Biochemist: What surface does this nanobody cover on its target, a Methylovulum transporter or possibly one domain of it?

The target sequence is MNTSEVNGHNQIKGKIRTIHTRDVLSEIELDTAAGIITSIITTSSLKTLGLAVGQEAVALVKTTQFALAKP

The starting nanobody is QVQLVESGGGLVQAGGSLRLSCAASRRSSILLQMAWFRQAPGKEREFVAKIRFLSGSTTYGDSVKGRFTISRDNAEYLVYLQMDSLKPEDTAVYYCAAGRTETGEVGEEEFDYWGQGTQVTVSS

Computed backbone of the complex, before any changes:
Amino acid sequence: MNTSEVNGHNQIKGKIRTIHTRDVLSEIELDTAAGIITSIITTSSLKTLGLAVGQEAVALVKTTQFALAKP
Amino acid sequence: QVQLVESGGGLVQAGGSLRLSCAASRRSSILLQMAWFRQAPGKEREFVAKIRFLSGSTTYGDSVKGRFTISRDNAEYLVYLQMDSLKPEDTAVYYCAAGRTETGEVGEEEFDYWGQGTQVTVSS
Repeated sequence: MNTSEVNGHNQIKGKIRTIHTRDVLSEIELDTAAGIITSIITTSSLKTLGLAVGQEAVALVKTTQFALAKP
Repeated sequence: QVQLVESGGGLVQAGGSLRLSCAASRRSSILLQMAWFRQAPGKEREFVAKIRFLSGSTTYGDSVKGRFTISRDNAEYLVYLQMDSLKPEDTAVYYCAAGRTETGEVGEEEFDYWGQGTQVTVSS
């Protein structure tokens, strides 16, 4: 069984470490093997999805949304 | 801006019970957690209890575990602290606190909004 199976999208597994709410949008920090990843969703979606600190979650990223830079 | 109003404090005999309430004002939908802290004269402010709104989970300070219960009205941002088996050492000003950020840690830094406090006095 492989939880990374998503239709053409990358999956990055992690644990929700921080949630910060604003009126319309909320920020979620996901602690992953690749470091801390920030996701922004609507505040209403945050409450509807039932996301909470300490839960495991999967960040979904399209390959066209990665950018590369030299260090 | 969120304002917090505590109520329910007072004088009670040791062994008795008291229920504190904390109501959050407008824009309370951005709150992720609410908590109670207390401060006795000459002491540092002490964590008492918190409730996380998204998970429903609760956390208690060691000195109140098993005697105090934090709870929430599901329809409102109204939080209660039920204090049972009260002792004279529970005498303090009790502060309600609320925060928009949750990190899984416990500390005053997680809370953005604070009430003015309500006095609880437990007599022998």

Structural biologist: A patch of strands and loops, with a short stretch of helix. None of these binders has been made or assayed, so structures and outcomes alike are computed.

Biochemist: What does I30Y/T103R do to the nanobody?

Structural biologist: It ranks about level with the start, which remains the incumbent, our best design so far. With or without these CDR1 and CDR3 replacements, there is no reliable binding pose to interpret.

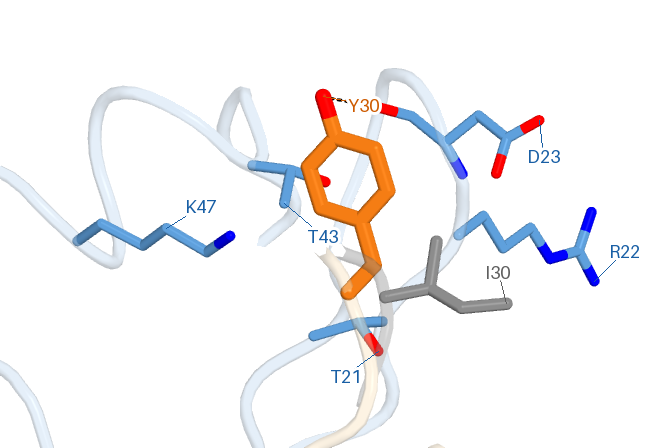
Binder I30Y near target T21, R22 and D23, with the old side chain gray, the new one orange and target residues blue. The close-ups each come from a single predicted structure, whose polar contacts are dashed; the description keeps to bonds found in a majority of the models.

Biochemist: And G104Y, in CDR3?

Structural biologist: A predicted gain, making this mutant the incumbent. A defined pose emerges, with the tyrosine against target V53. The ring probably supplies hydrophobic contact, and losing glycine may also stiffen the loop.

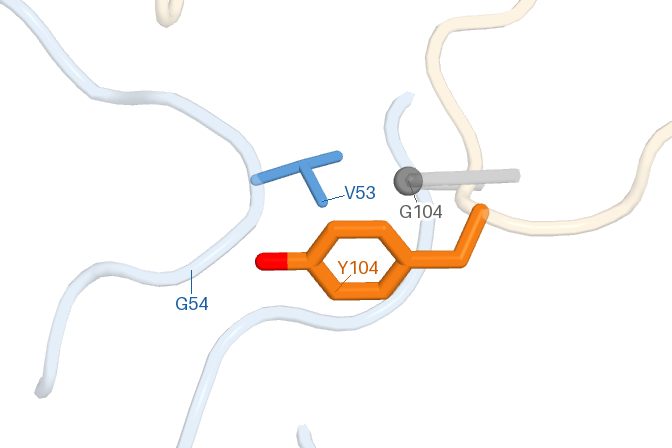
Binder G104Y with target V53 and G54.

Biochemist: How about R100D/T101V in the same loop?

Structural biologist: It ranks far lower. In the incumbent, binder R100 rests on target T21 and shares a backbone hydrogen bond with it, while binder T101 hydrogen-bonds to target H20. The mutant has no dependable pose, which could reflect the charge reversal, the missing hydroxyl or both.

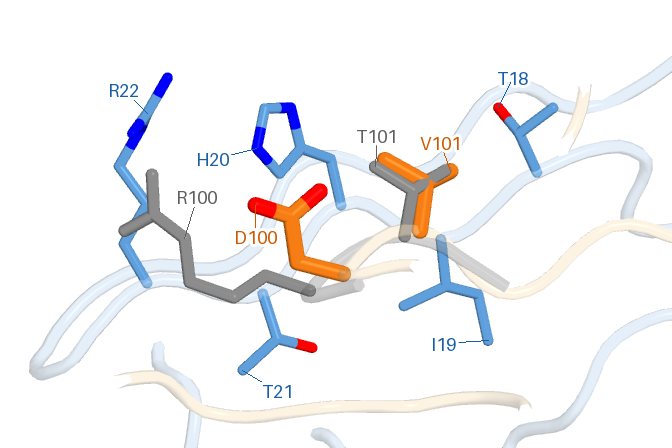
Binder R100D/T101V beside target T18 through R22.

Biochemist: What of R100Y/T101S/E102L?

Structural biologist: Predicted affinity is much lower, and the placement becomes uncertain. Besides those same two positions, this alters binder E102, which pairs backbones with target I19, lies against target V53 and hydrogen-bonds to that valine's backbone. Leucine's side chain cannot hydrogen-bond, but any of the three replacements could be responsible.

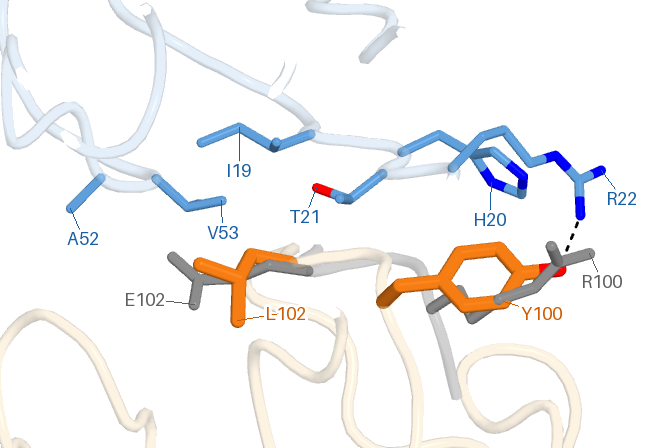
Binder E102L and R100Y with target I19, T21 and V53.

Biochemist: And L32N alone, in CDR1?

Structural biologist: A poorer predicted binder. Leucine sits against target I19 and T21, whereas asparagine hydrogen-bonds to T21 and the I19 backbone. Binder R100 also shifts its packing from target T21 to H20. In this setting, the new bonds apparently don't repay the lost packing.

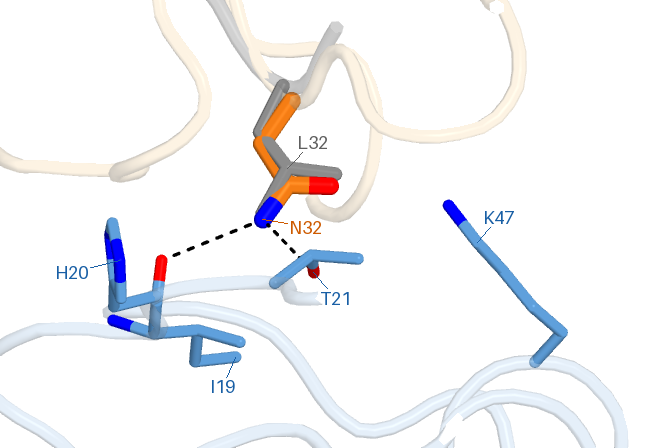
Binder L32N with target I19, H20 and T21.

Biochemist: What happens with I30R/S55W?

Structural biologist: A large predicted loss, with no trustworthy pose. Binder I30 only grazes target T21 and D23, and S55, in CDR2, just brushes target A52 and V53. Such light contacts don't explain the drop.

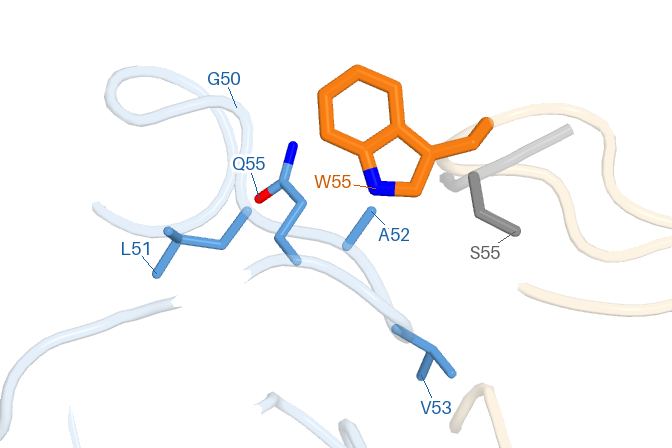
Binder S55W overlaid on the earlier pose, near target G50, L51 and A52.

Biochemist: And R100Y/E102R/T103A?

Structural biologist: That ranks far below the incumbent and cannot be placed reliably. Binder T103 has only glancing contact with target R17, T18 and V53, but binder R100 and E102 hold the target's backbone at T21 and I19. New side chains, including a reversed charge, may disturb the loop shape behind that pairing.

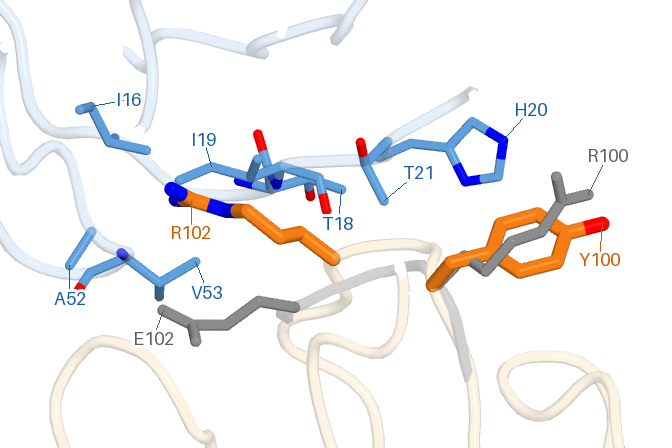
Binder E102R and R100Y overlaid on the earlier pose, near target I19, T21 and V53.

Biochemist: How does I30R/S55W/T101R fare?

Structural biologist: It ranks higher, and all three replacements carry forward. Where threonine hydrogen-bonds to target H20, binder R101 lies along target T18 and H20 and forms a salt bridge with target E27. Binder W55 covers target K47, G50 and A52 and hydrogen-bonds to the L51 backbone, while binder R30 has no lasting contact.

Elsewhere, binder Y104 gains a backbone bond to target R17, and binder L32 trades target I19 for H20. Binder L54 leaves target A52, and binder R100 loses its backbone bond to target T21. Since I30R/S55W alone ranks far lower, T101R makes the difference in this combination, plausibly through its reach and charge.

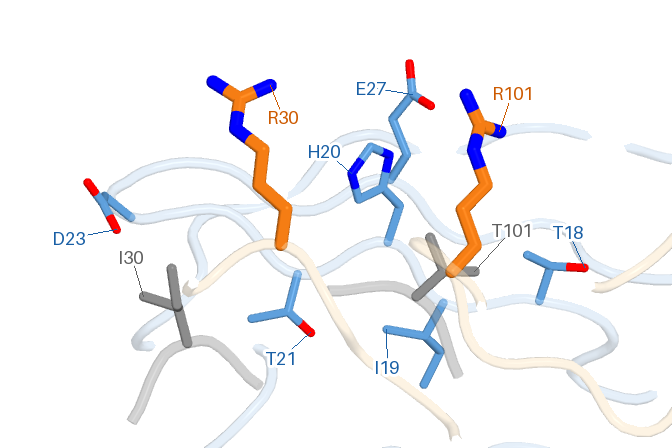
Binder T101R and I30R with target T18, H20, D23 and E27.

Biochemist: From there, what does R100K/R101W/T103M do?

Structural biologist: Predicted affinity falls sharply, and no clear pose remains. Tryptophan cannot keep binder R101's salt bridge. However, binder T103 now bonds to the target's R17 backbone and touches its T18, so methionine may hurt too. Binder R100 only skims target H20.

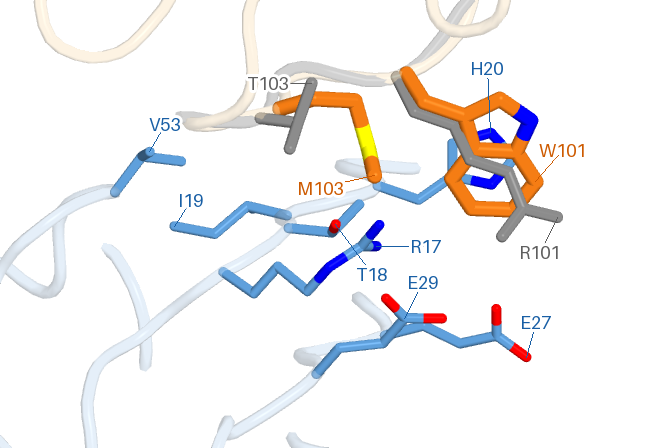
Binder R101W and T103M overlaid on the earlier pose, near target R17, T18, H20 and E27.

Biochemist: And L32F/L54I/Y104F?

Structural biologist: A much poorer predicted binder, without a settled pose. In the incumbent, L32 contacts target H20 and T21, and L54 contacts target I19 and L46. Binder Y104 lies against target K15, I16, R17 and V53 and hydrogen-bonds to target D31. Phenylalanine lacks the hydroxyl for that bond, though the other two shape changes could also matter.

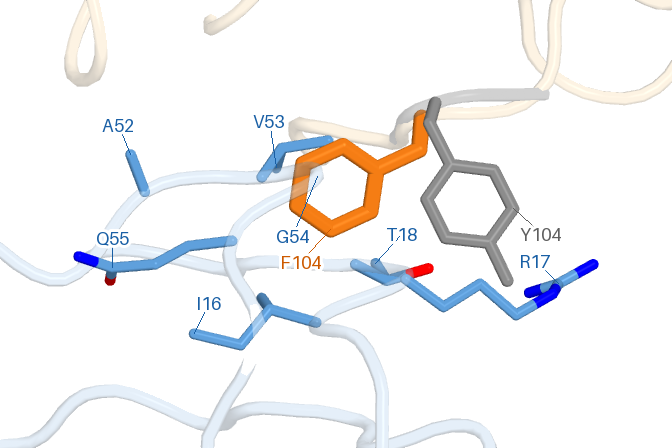
Binder Y104F overlaid on the earlier pose, near target I16, R17 and V53.

Biochemist: What about L32N/E105L?

Structural biologist: Predicted affinity is higher, so this becomes the incumbent. Binder N32 gives up leucine's contact with target H20 but stays against target T21 and bonds to its backbone. Binder R30 now engages T21 in both ways too, and binder L54 reaches target K47. Yet L105 scarcely meets target R17, glutamate's salt-bridge partner, and binder R101 loses its bridge to target E27.

L32N alone is a predicted loss in the earlier design, so either its value depends on its neighbours or E105L outweighs it.

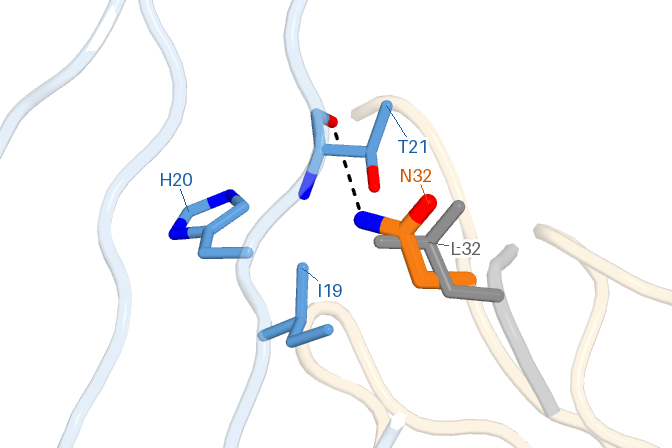
Binder L32N beside target I19, H20 and T21.

Biochemist: How does N32L/R101V/Y104G compare?

Structural biologist: It ranks far lower, with its position unresolved. It removes the asparagine bonded to target T21, the tyrosine ring, and the arginine that now bridges to target E29. Their separate costs are unknown.

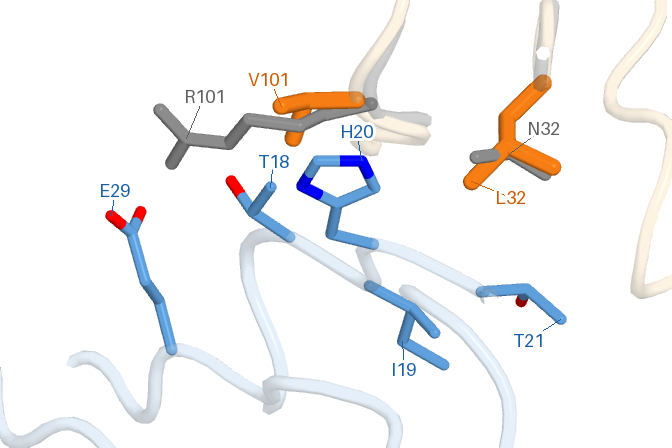
Binder R101V and N32L overlaid on the earlier pose, near target H20, T21 and E29.

Biochemist: And Y104I/L105I?

Structural biologist: A steep predicted loss, with no convincing pose. Binder L105 hardly touches the target, so I suspect position 104, where isoleucine offers neither a flat ring nor a hydroxyl for target D31.

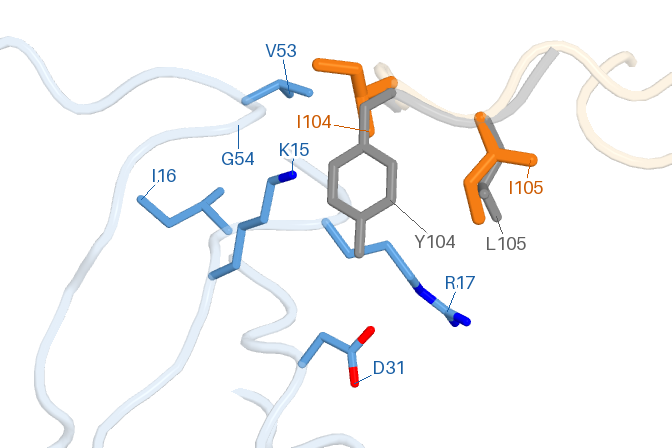
Binder Y104I/L105I overlaid on the earlier pose, near target K15, R17, D31 and V53.

Biochemist: What does L54R do in CDR2?

Structural biologist: By itself it lowers predicted affinity greatly. Leucine nestles against target I19 and the helix residues L46 and K47. A long, charged arginine probably fits that largely nonpolar spot badly, and the mutant finds no reliable pose.

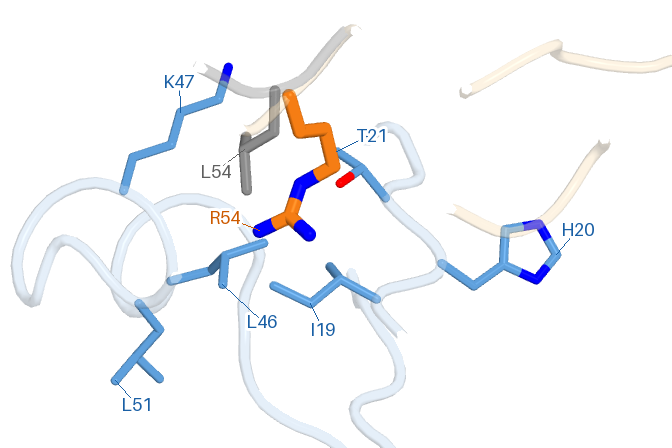
Binder L54R overlaid on the earlier pose, near target I19, L46 and K47.

Biochemist: And N32L/E102D/Y104V?

Structural biologist: Much poorer as a predicted binder, and hard to place. Binder E102 lies against target I19 and V53, which the shorter aspartate may not reach. Leucine also lacks asparagine's amide for target T21, and valine is unlikely to cover the tyrosine's site.

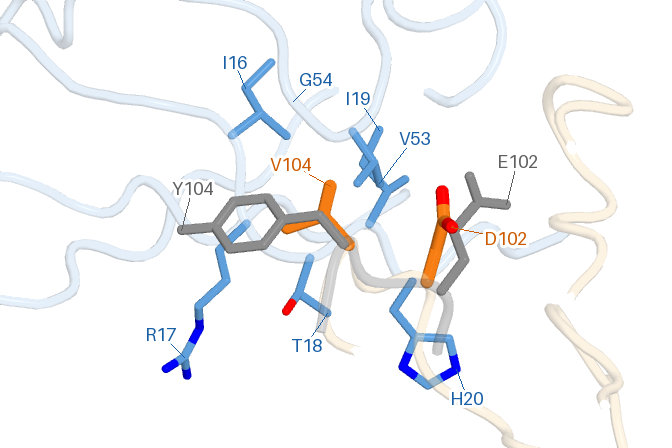
Binder Y104V and E102D overlaid on the earlier pose, near target R17, I19 and V53.

Biochemist: How about R100Y/L105K?

Structural biologist: It ranks far lower, though it keeps a pose. Binder Y100 presses on target H20, which arginine only grazes, while K105 loses leucine's faint contact with target R17. Binder R30 lets go of target T21, and binder R101 loses its bridge to target E29, so the cost may be indirect.

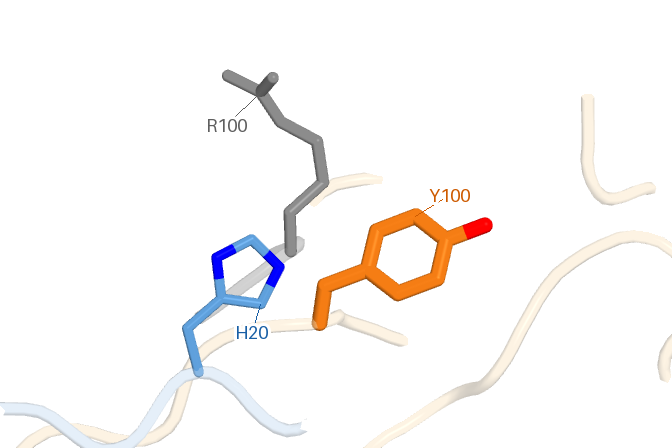
Binder R100Y with target H20.

Biochemist: And R101E/E102D?

Structural biologist: The predicted loss is large, and the pose uncertain. Glutamate would put a negative charge near target E29, replacing a salt bridge with likely repulsion. Shortening binder E102 may also weaken its packing against target I19 and V53.

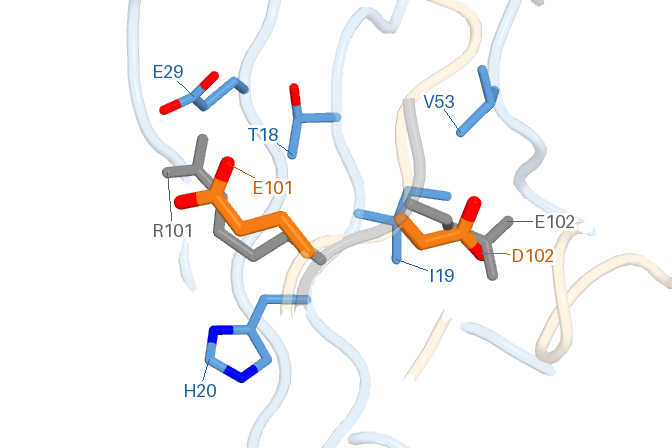
Binder R101E/E102D overlaid on the earlier pose, near target I19, E29 and V53.

Biochemist: Which design ranks highest overall?

Structural biologist: The one carrying I30R/L32N/S55W/T101R/G104Y/E105L. It ranks far above the start and has a confidently predicted interface.

Its sequence is QVQLVESGGGLVQAGGSLRLSCAASRRSSRLNQMAWFRQAPGKEREFVAKIRFLWGSTTYGDSVKGRFTISRDNAEYLVYLQMDSLKPEDTAVYYCAAGRRETYLVGEEEFDYWGQGTQVTVSS

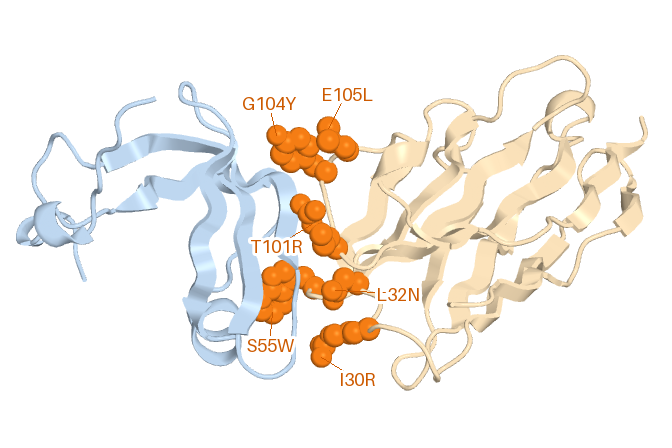
The final complex, with the target pale blue, the binder pale orange and side chains that differ from the start as orange spheres.

Biochemist: So what does this target want from a binder?

Structural biologist: The predictions favor a CDR3 whose E102 and Y104 pair backbones with the target strand at I19 and R17. Tyrosine suits 104, packing broadly and bonding to target D31, and arginine suits 101, reaching across target T18 and H20 to an acidic partner. In CDR2 they favor leucine at 54 against target I19 and the helix. Tryptophan at 55 near target A52 and polar R30 and N32 at target T21 also fit, though their support comes only from combinations.

They disfavor arginine at 54, and every combination that removes Y104 or R101 or replaces R100 or E102 ranks far lower. Judge each replacement in context, because the same one can appear in both a predicted loss and a predicted gain.